User: What is the target, and where does the binder sit?

Reply: The target is TtuA, a helix-turn-helix transcriptional regulator from Pseudomonadota. The site spans two helices, a loop and a short strand. Structures and outcomes alike come from computer prediction, not measurement.

User: The binder is a nanobody, and numbering runs sequentially along each chain.

Target: MTHLLNEMSGLIAFVRTVEVGSFSAAARDLKTSPSAISKSVGRLEKLVGSRLFLRSTRALTLTPDGQMLFERIGPLLRELDASDDGLSSSSGLL

Starting binder: QVQLVESGGGLVQAEGSLRLSCLVSGDLSNVLVIGWYRQAPGKQREFVARIVGDSYTEYADSVRGRFTISKDNSKKTLYLQMGSLQPEDTAVYYCRLRNGNDYWGQGTQVTVSS

Computed backbone of the complex, before any changes:
């Protein structure tokens, strides 16, 4: 259970950051701190063995591995979120 | 610094088609998310379609199958091809780009008459 929870936290942090466009926006959405979001993404990057974001002073973008992971996981998390909260969840996620 | 300029809006009859363009003052191949939102009179701005990263597209349920989002990195332009237009599609359409920052265009009016 602990391993699953750690995996989900990192995946959720990653997907939300992509969807809302920044670590700080994802932190607000998930009701946590930007440092917690960054740490969760960092753990995920270590687990998968590659960077998922390219960060520069001007932009935050996806690496090729980040793009591939988002394509696999993003839709699944939205489906899971919609199914779990189905009666009350907004379809316009972000 | 990014600037977004939408064009291609106008008046069109129901069941008609229209193509919107959004010119980006930056490298379109180096964005996190770029897409289209719309705001009808008296309503909140709502998601229409987006491209995540390089090529992954998502659509609102209300436009799926009728609208197609695409981009041309060499022309620094995002497109929205809108088909089978209905009066409910009447809105100001906005281009939005996210890359760690959040940028909006000024919008282009689409009016679908019955």
């Amino acid at each position: 259970m602990t391993h699953l929870l750690n995996e989900m936290s990192g995946l959720i942090a990653f997907v939300r950051t992509v969807e809302v466009g920044s670590f700080s926006a994802a932190a607000r959405d998930l009701k946590t701190s930007p440092s917690a979001i960054s740490k969760s993404v960092g753990r995920l990057e270590k687990l998968v063995g590659s960077r998922l974001f390219l960060r520069s002073t001007r932009a935050l973008t996806l690496t090729p591995d980040g793009q591939m992971l988002f394509e696999r996981i993003g839709p699944l998390l939205r489906e899971l979120d919609a199914s779990d909260d189905g009666l009350s969840s907004s379809s316009g996620l972000l | 610094q990014v600037q977004l300029v939408e064009s291609g809006g106008g008046l069109v009859q129901a069941e008609g088609s229209l193509r919107l363009s959004c010119l980006v003052s930056g490298d379109l191949s180096n964005v996190l998310v770029i897409g289209w939102y719309r705001q009808a009179p008296g309503k909140q701005r709502e998601f229409v379609a987006r491209i995540v990263g390089d090529s992954y597209t998502e659509y609102a349920d209300s436009v799926r199958g009728r609208f197609t989002i695409s981009k041309d990195n060499s022309k620094k332009t995002l497109y929205l091809q809108m088909g089978s237009l209905q009066p409910e599609d009447t809105a100001v359409y906005y281009c939005r780009l996210r890359n760690g920052n959040d940028y909006w265009g000024q919008g282009t009016q689409v009016t679908v008459s019955s």

Every substitution is in the binder, made on and compared with the best design so far. The first trial is glycine 53 to leucine in CDR2, where glycine grazes target Leu62 and Gln67. Is that harmful or helpful to the predicted complex?

Reply: Very harmful. No reliable binding mode is predicted, perhaps because there is no room for a side chain.

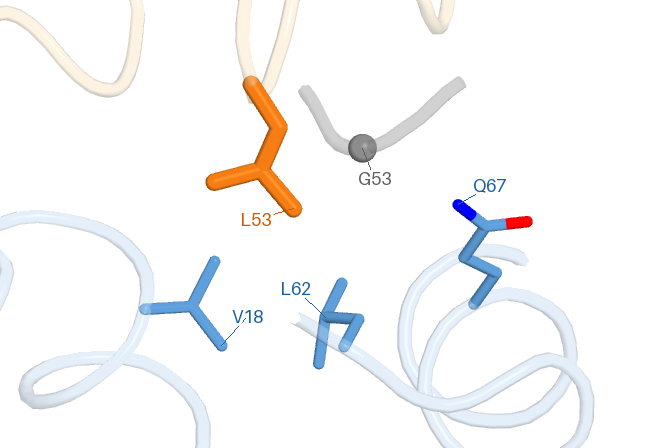
Glycine 53 to leucine, with the old residue gray, the new orange, and target Val18, Leu62 and Gln67 blue. The close-ups each come from a single predicted structure, whose polar contacts are dashed; the text counts only contacts that most of the models share.

User: In CDR3, Gly100 forms a backbone hydrogen bond with target Gly21. Is the glycine 100 to proline variant a stronger or weaker predicted binder?

Reply: Predicted to be far weaker, with no convincing placement. Proline restricts the backbone and lacks an amide hydrogen, either of which could disrupt that pairing.

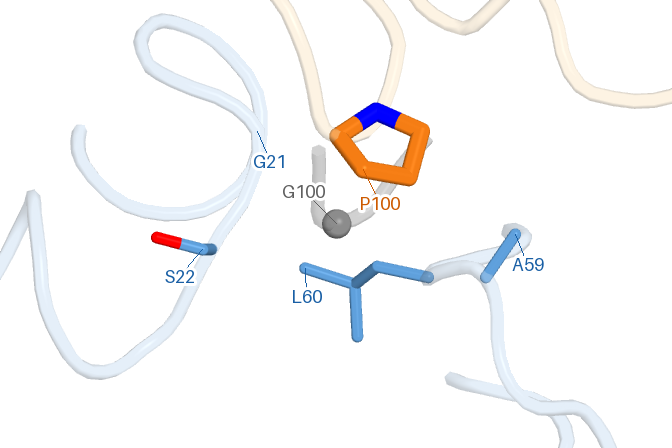
Glycine 100 to proline, near target Gly21 and Leu60.

User: Val33 in CDR1 rests against target Val18. Does valine 33 to threonine improve or worsen predicted binding?

Reply: It improves the prediction and is carried forward. Thr33 only brushes Val18, and binder Leu32 loses contact with it, but binder Ser55 gains a hydrogen bond to target Gln67. The benefit may be indirect, through a small shift in the binder's seating.

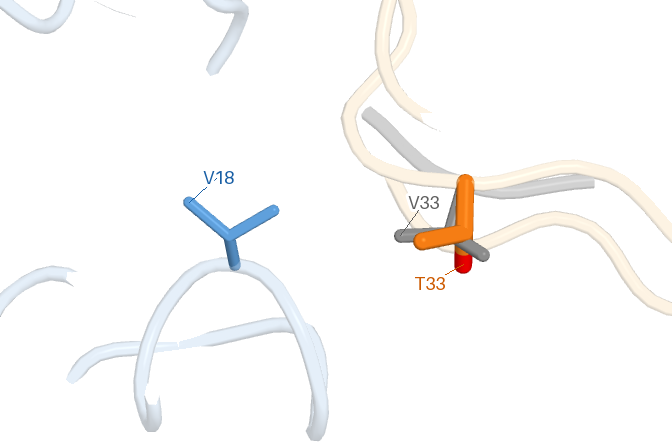
Valine 33 to threonine, beside target Val18.

User: Up, down or flat: predicted binding after glycine 100 to asparagine, at the backbone link to target Gly21?

Reply: Down in the prediction. Asn100 keeps that link and touches target Leu60, and binder Arg98 bonds to target Val20's backbone, but the Ser55 bond to target Gln67 disappears. Accommodating a side chain may nudge the binder out of position.

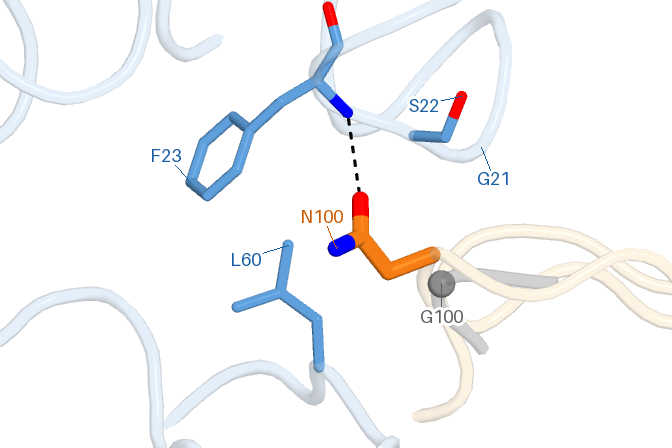
Glycine 100 to asparagine, near target Gly21 and Leu60.

User: Arg50 in CDR2 lies near target Arg78, another positive charge. Is predicted binding better after arginine 50 to asparagine, or not?

Reply: Not. The prediction is much worse, with no dependable arrangement. Removing a like charge might seem useful, so the contacts don't explain this.

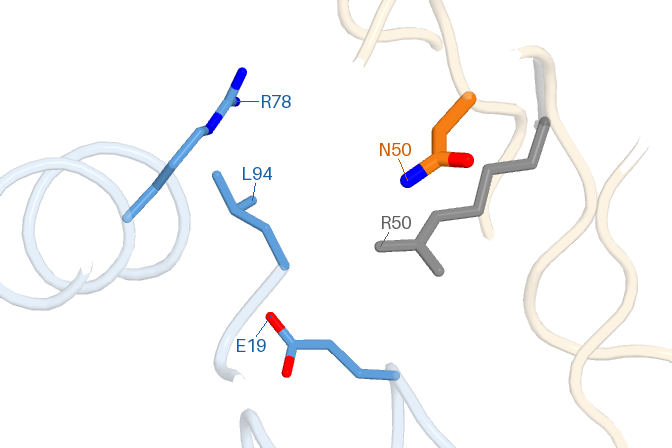
Arginine 50 to asparagine, near target Glu19 and Arg78.

User: Asn99 in CDR3 touches target Ala59 and pairs backbones with target Leu60. Does asparagine 99 to glycine harm or help the modelled complex?

Reply: It harms it badly, leaving the modelled position uncertain. Glycine offers no side chain for Ala59 and may make the loop too flexible.

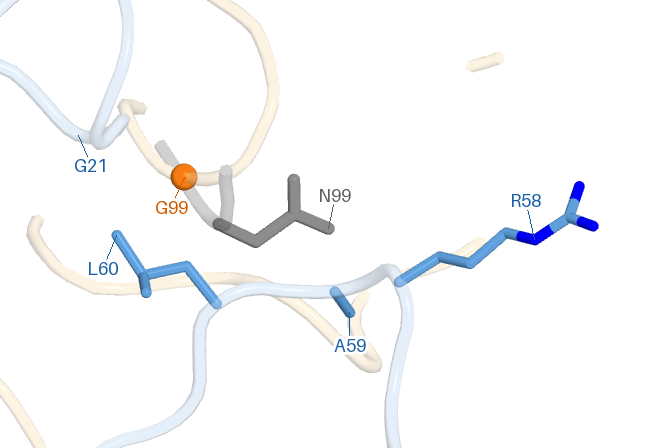
Asparagine 99 to glycine, beside target Ala59 and Leu60.

User: Val52 in CDR2 lies against target Phe70. Does valine 52 to lysine give a stronger or weaker predicted binder?

Reply: A weaker one, as predicted. Lys52 keeps Phe70 and forms a salt bridge with target Glu19, but also approaches target Arg78. Despite some gains elsewhere, binder Ser55 and Tyr56 lose contacts with target Gln67 and Glu71, respectively. The long, charged chain probably unsettles CDR2.

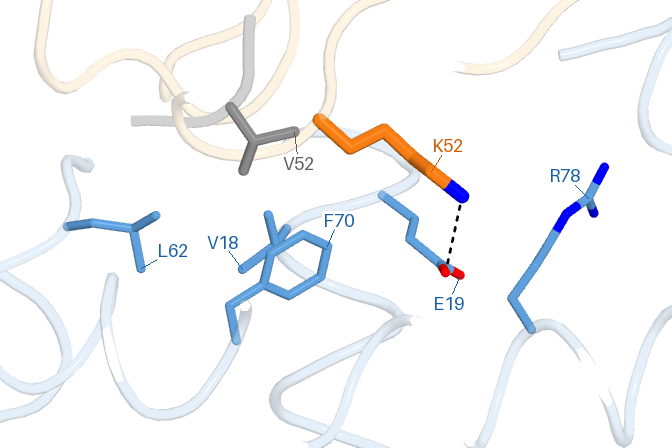
Valine 52 to lysine, among target Glu19, Phe70 and Arg78.

User: Does glycine 100 to phenylalanine, at the backbone contact with target Gly21, improve or worsen predicted binding?

Reply: It worsens the prediction sharply, and no credible complex emerges. With proline and asparagine, this suggests the spot needs glycine's small size or backbone freedom.

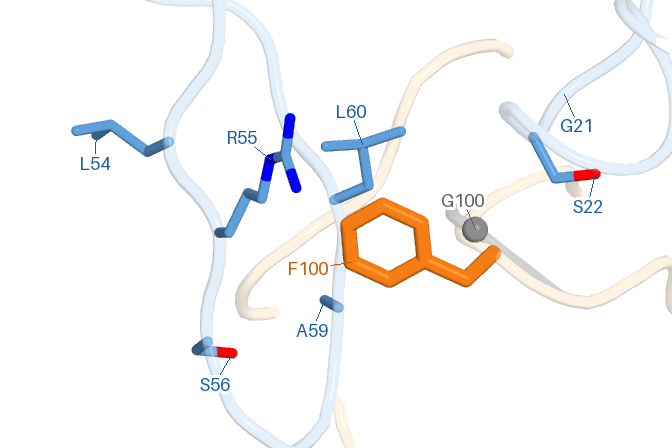
Glycine 100 to phenylalanine, laid onto the earlier design's pose near target Gly21, Ser22 and Leu60.

User: Ser55 in CDR2 hydrogen-bonds to target Gln67. Is predicted binding up, down or flat after serine 55 to threonine?

Reply: Predicted flat, so serine stays. Thr55 bonds to both Gln67 and target Glu71. The retained hydroxyl probably does the same job, and the extra bond brings no clear benefit.

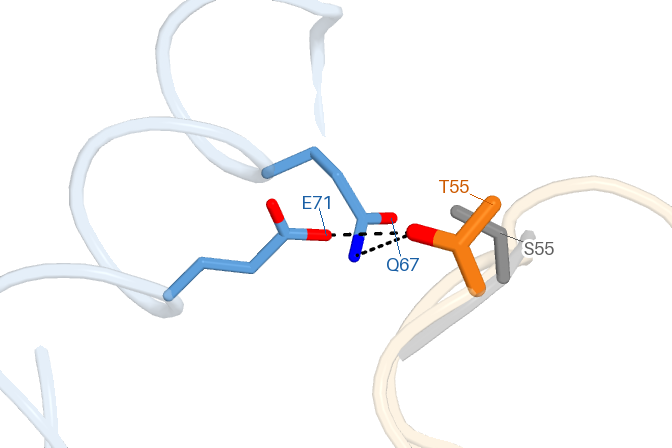
Serine 55 to threonine, beside target Gln67 and Glu71.

User: Is predicted binding better after glycine 53 to phenylalanine, where glycine skims target Leu62 and Gln67?

Reply: No, the prediction is far worse, without a trustworthy placement. Like leucine, the ring is probably too bulky.

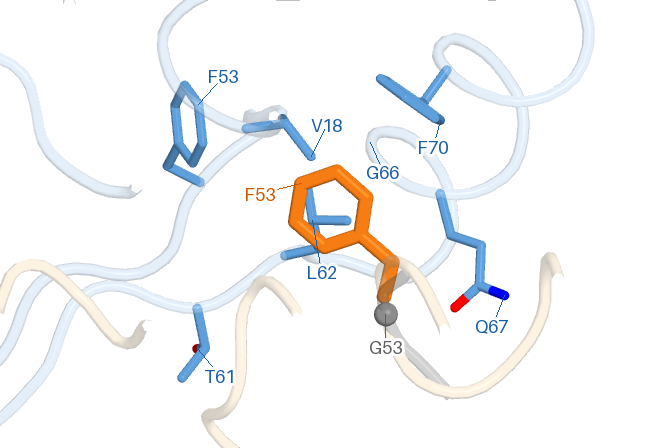
Glycine 53 to phenylalanine, laid onto the earlier design's pose near target Leu62, Gln67 and Phe70.

User: At that same light contact, is glycine 53 to aspartate harmful or helpful to the predicted complex?

Reply: Very harmful, with no reliable binding mode predicted. Aliphatic, aromatic and acidic replacements all fare alike, which points to limited space or a backbone shape that needs glycine.

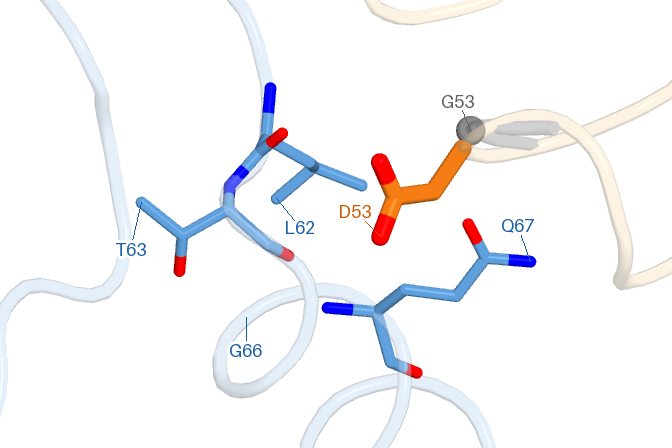
Glycine 53 to aspartate, laid onto the earlier design's pose near target Leu62 and Gln67.

User: Asn99 meets target Ala59 and Leu60. Is the asparagine 99 to aspartate variant predicted to be stronger or weaker?

Reply: Weaker in the prediction. Asp99 keeps both contacts, but binder Arg98 loses its bond to target Glu19's backbone, and binder Ser55 its bond to target Gln67. The shape seems to fit, while the charge may disturb the neighboring arginine.

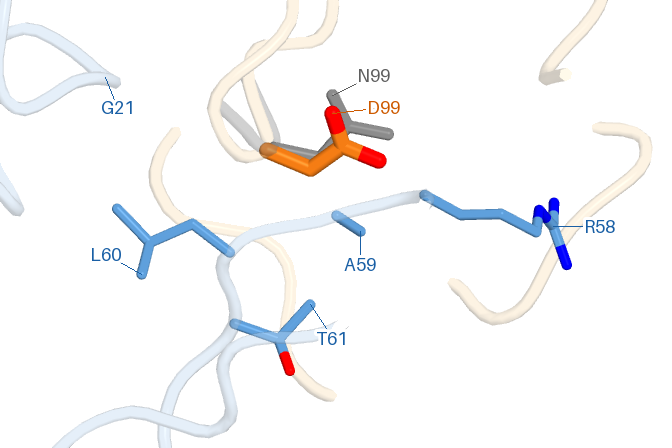
Asparagine 99 to aspartate, near target Ala59 and Leu60.

User: Binder Glu58, by CDR2, forms a salt bridge with target Arg78. Does glutamate 58 to aspartate improve or worsen predicted binding?

Reply: It worsens the prediction. The bridge survives and packing grows around target Val18 and Glu19, but binder Ser55 and Tyr56 let go of target Gln67 and Glu71. The shorter chain may pull the binder askew to reach Arg78.

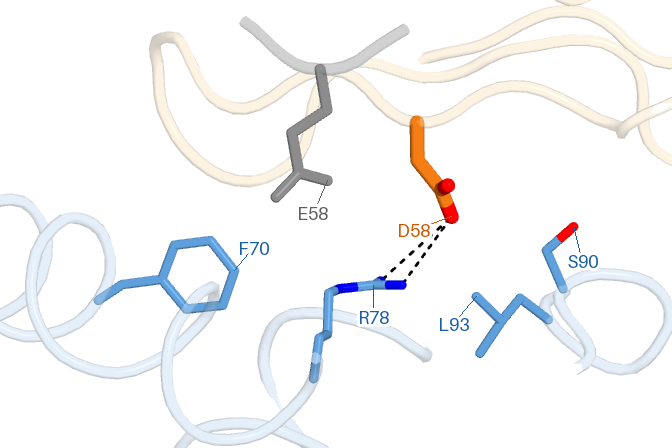
Glutamate 58 to aspartate, near target Phe70 and Arg78.

User: Up, down or flat: predicted binding after serine 55 to glutamate, at the hydrogen bond to target Gln67?

Reply: Predicted down. Glu55 finds no lasting partner, though binder Leu32 regains target Val18. A long acid probably cannot replace a short hydroxyl, especially near target Glu71's negative charge.

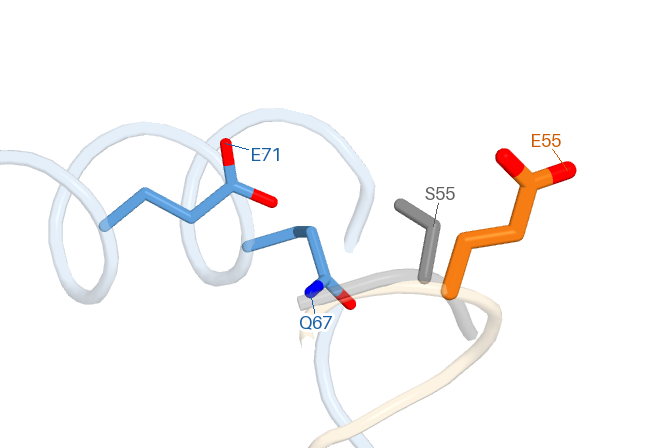
Serine 55 to glutamate, near target Gln67 and Glu71.

User: Leu32 in CDR1 nestles against target Gly21, Phe53, Leu60, Thr61 and Leu62. Is predicted binding better after leucine 32 to isoleucine, or not?

Reply: Yes, the prediction is far better, and this becomes the best design so far, retaining Thr33. Ile32 gives up target Phe53 and Leu62, keeps the others and adds Val18. Binder Val31 now forms a backbone hydrogen bond with target Leu62. Branching nearer the backbone probably lets CDR1 settle against the target's strand.

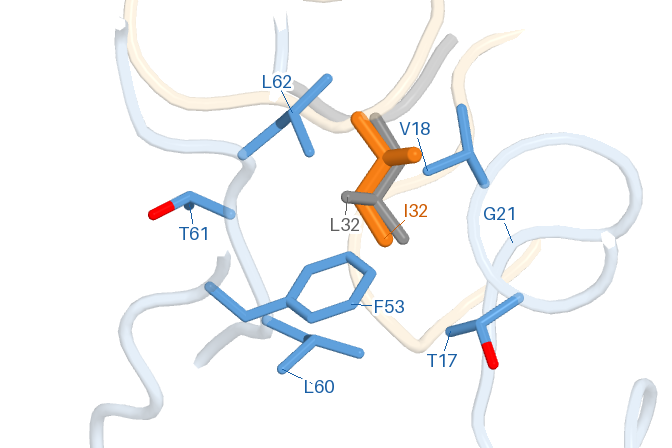
Leucine 32 to isoleucine, among target Val18, Phe53, Leu60 and Leu62.

User: Asp54 in CDR2 bonds through its backbone to target Gln67. Is aspartate 54 to glutamate harmful or helpful to the predicted complex?

Reply: Neither; the prediction is roughly neutral, and aspartate stays. The bond persists, presumably because side-chain length matters little to a backbone contact.

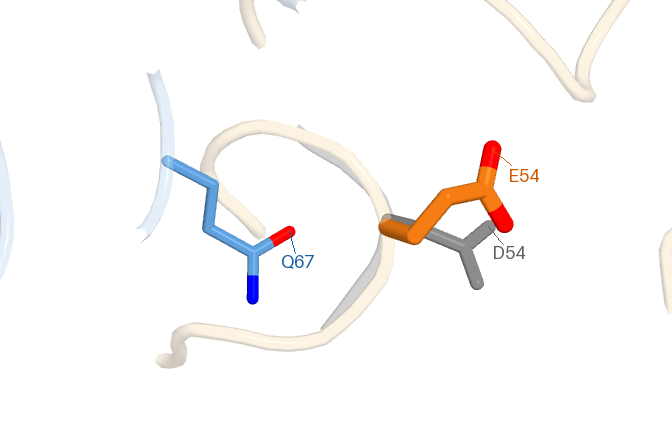
Aspartate 54 to glutamate, beside target Gln67.

User: With Ile32 in place, Gly100 still pairs with target Gly21. Does glycine 100 to proline make this design a stronger or weaker predicted binder?

Reply: Far weaker in the prediction, again with no convincing placement. The CDR1 changes apparently cannot offset proline's backbone constraints.

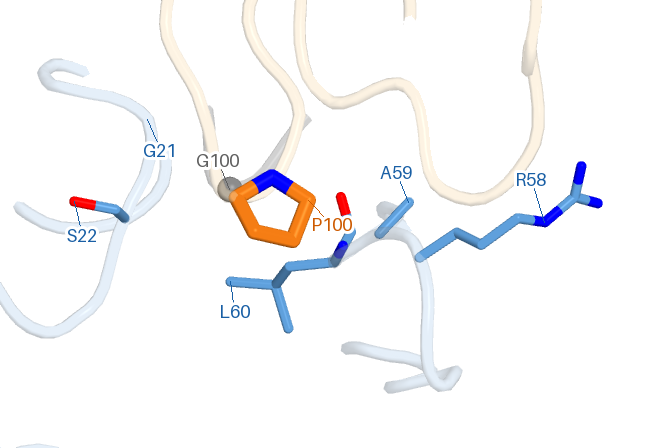
Glycine 100 to proline, laid onto the earlier design's pose near target Gly21 and Leu60.

User: Does arginine 50 to phenylalanine, beside the like charge of target Arg78, improve or worsen predicted binding?

Reply: It worsens the prediction greatly, leaving no dependable complex. As with asparagine, the contacts offer no explanation. Arginine may support the binder's own loop structure.

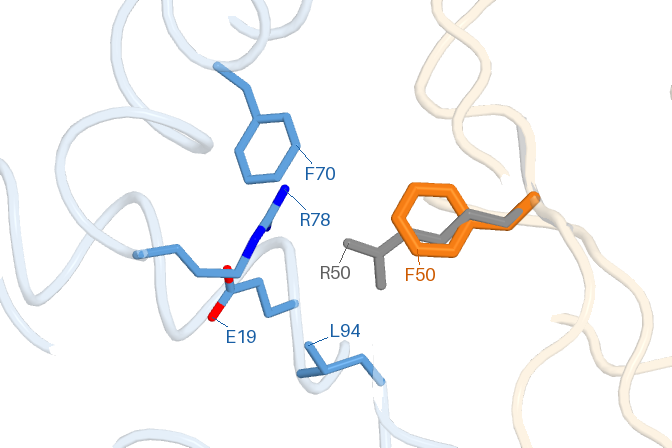
Arginine 50 to phenylalanine, laid onto the earlier design's pose near target Glu19, Phe70 and Arg78.

User: Which design is best overall?

Reply: The one combining valine 33 to threonine with leucine 32 to isoleucine. It has a confidently modelled interface and is predicted to bind far better than the start.

Final binder: QVQLVESGGGLVQAEGSLRLSCLVSGDLSNVITIGWYRQAPGKQREFVARIVGDSYTEYADSVRGRFTISKDNSKKTLYLQMGSLQPEDTAVYYCRLRNGNDYWGQGTQVTVSS

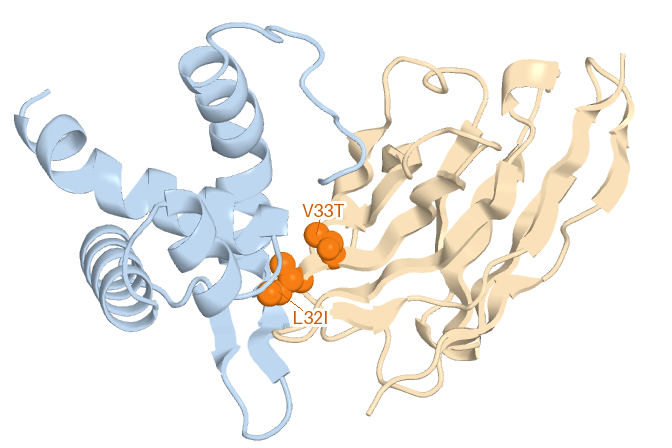
The whole final complex, with the target pale blue, the binder pale orange and the changed side chains as orange spheres.

User: What does this target want from a binder?

Reply: The predictions favor backbone pairing, with binder Val31, Asn99 and Gly100 meeting target Leu62, Leu60 and Gly21, and binder Arg98 bonding to target Glu19's backbone. They favor isoleucine at binder position 32, against target Val18 and Leu60, with threonine beside it at 33.

Along the target's other helix, Phe70 is met by binder Val52 and Tyr56, Gln67 suits a small hydroxyl at binder position 55, and Arg78 suits glutamate's reach at 58. Binder position 54 accepts either acid.

The predictions argue against replacing binder Gly53, Gly100 or Arg50, against glycine or aspartate at 99, and against lysine at 52 or glutamate at 55. A new contact is no guarantee of better predicted binding, particularly when the hydrogen bond from binder Ser55 to target Gln67 is lost along the way.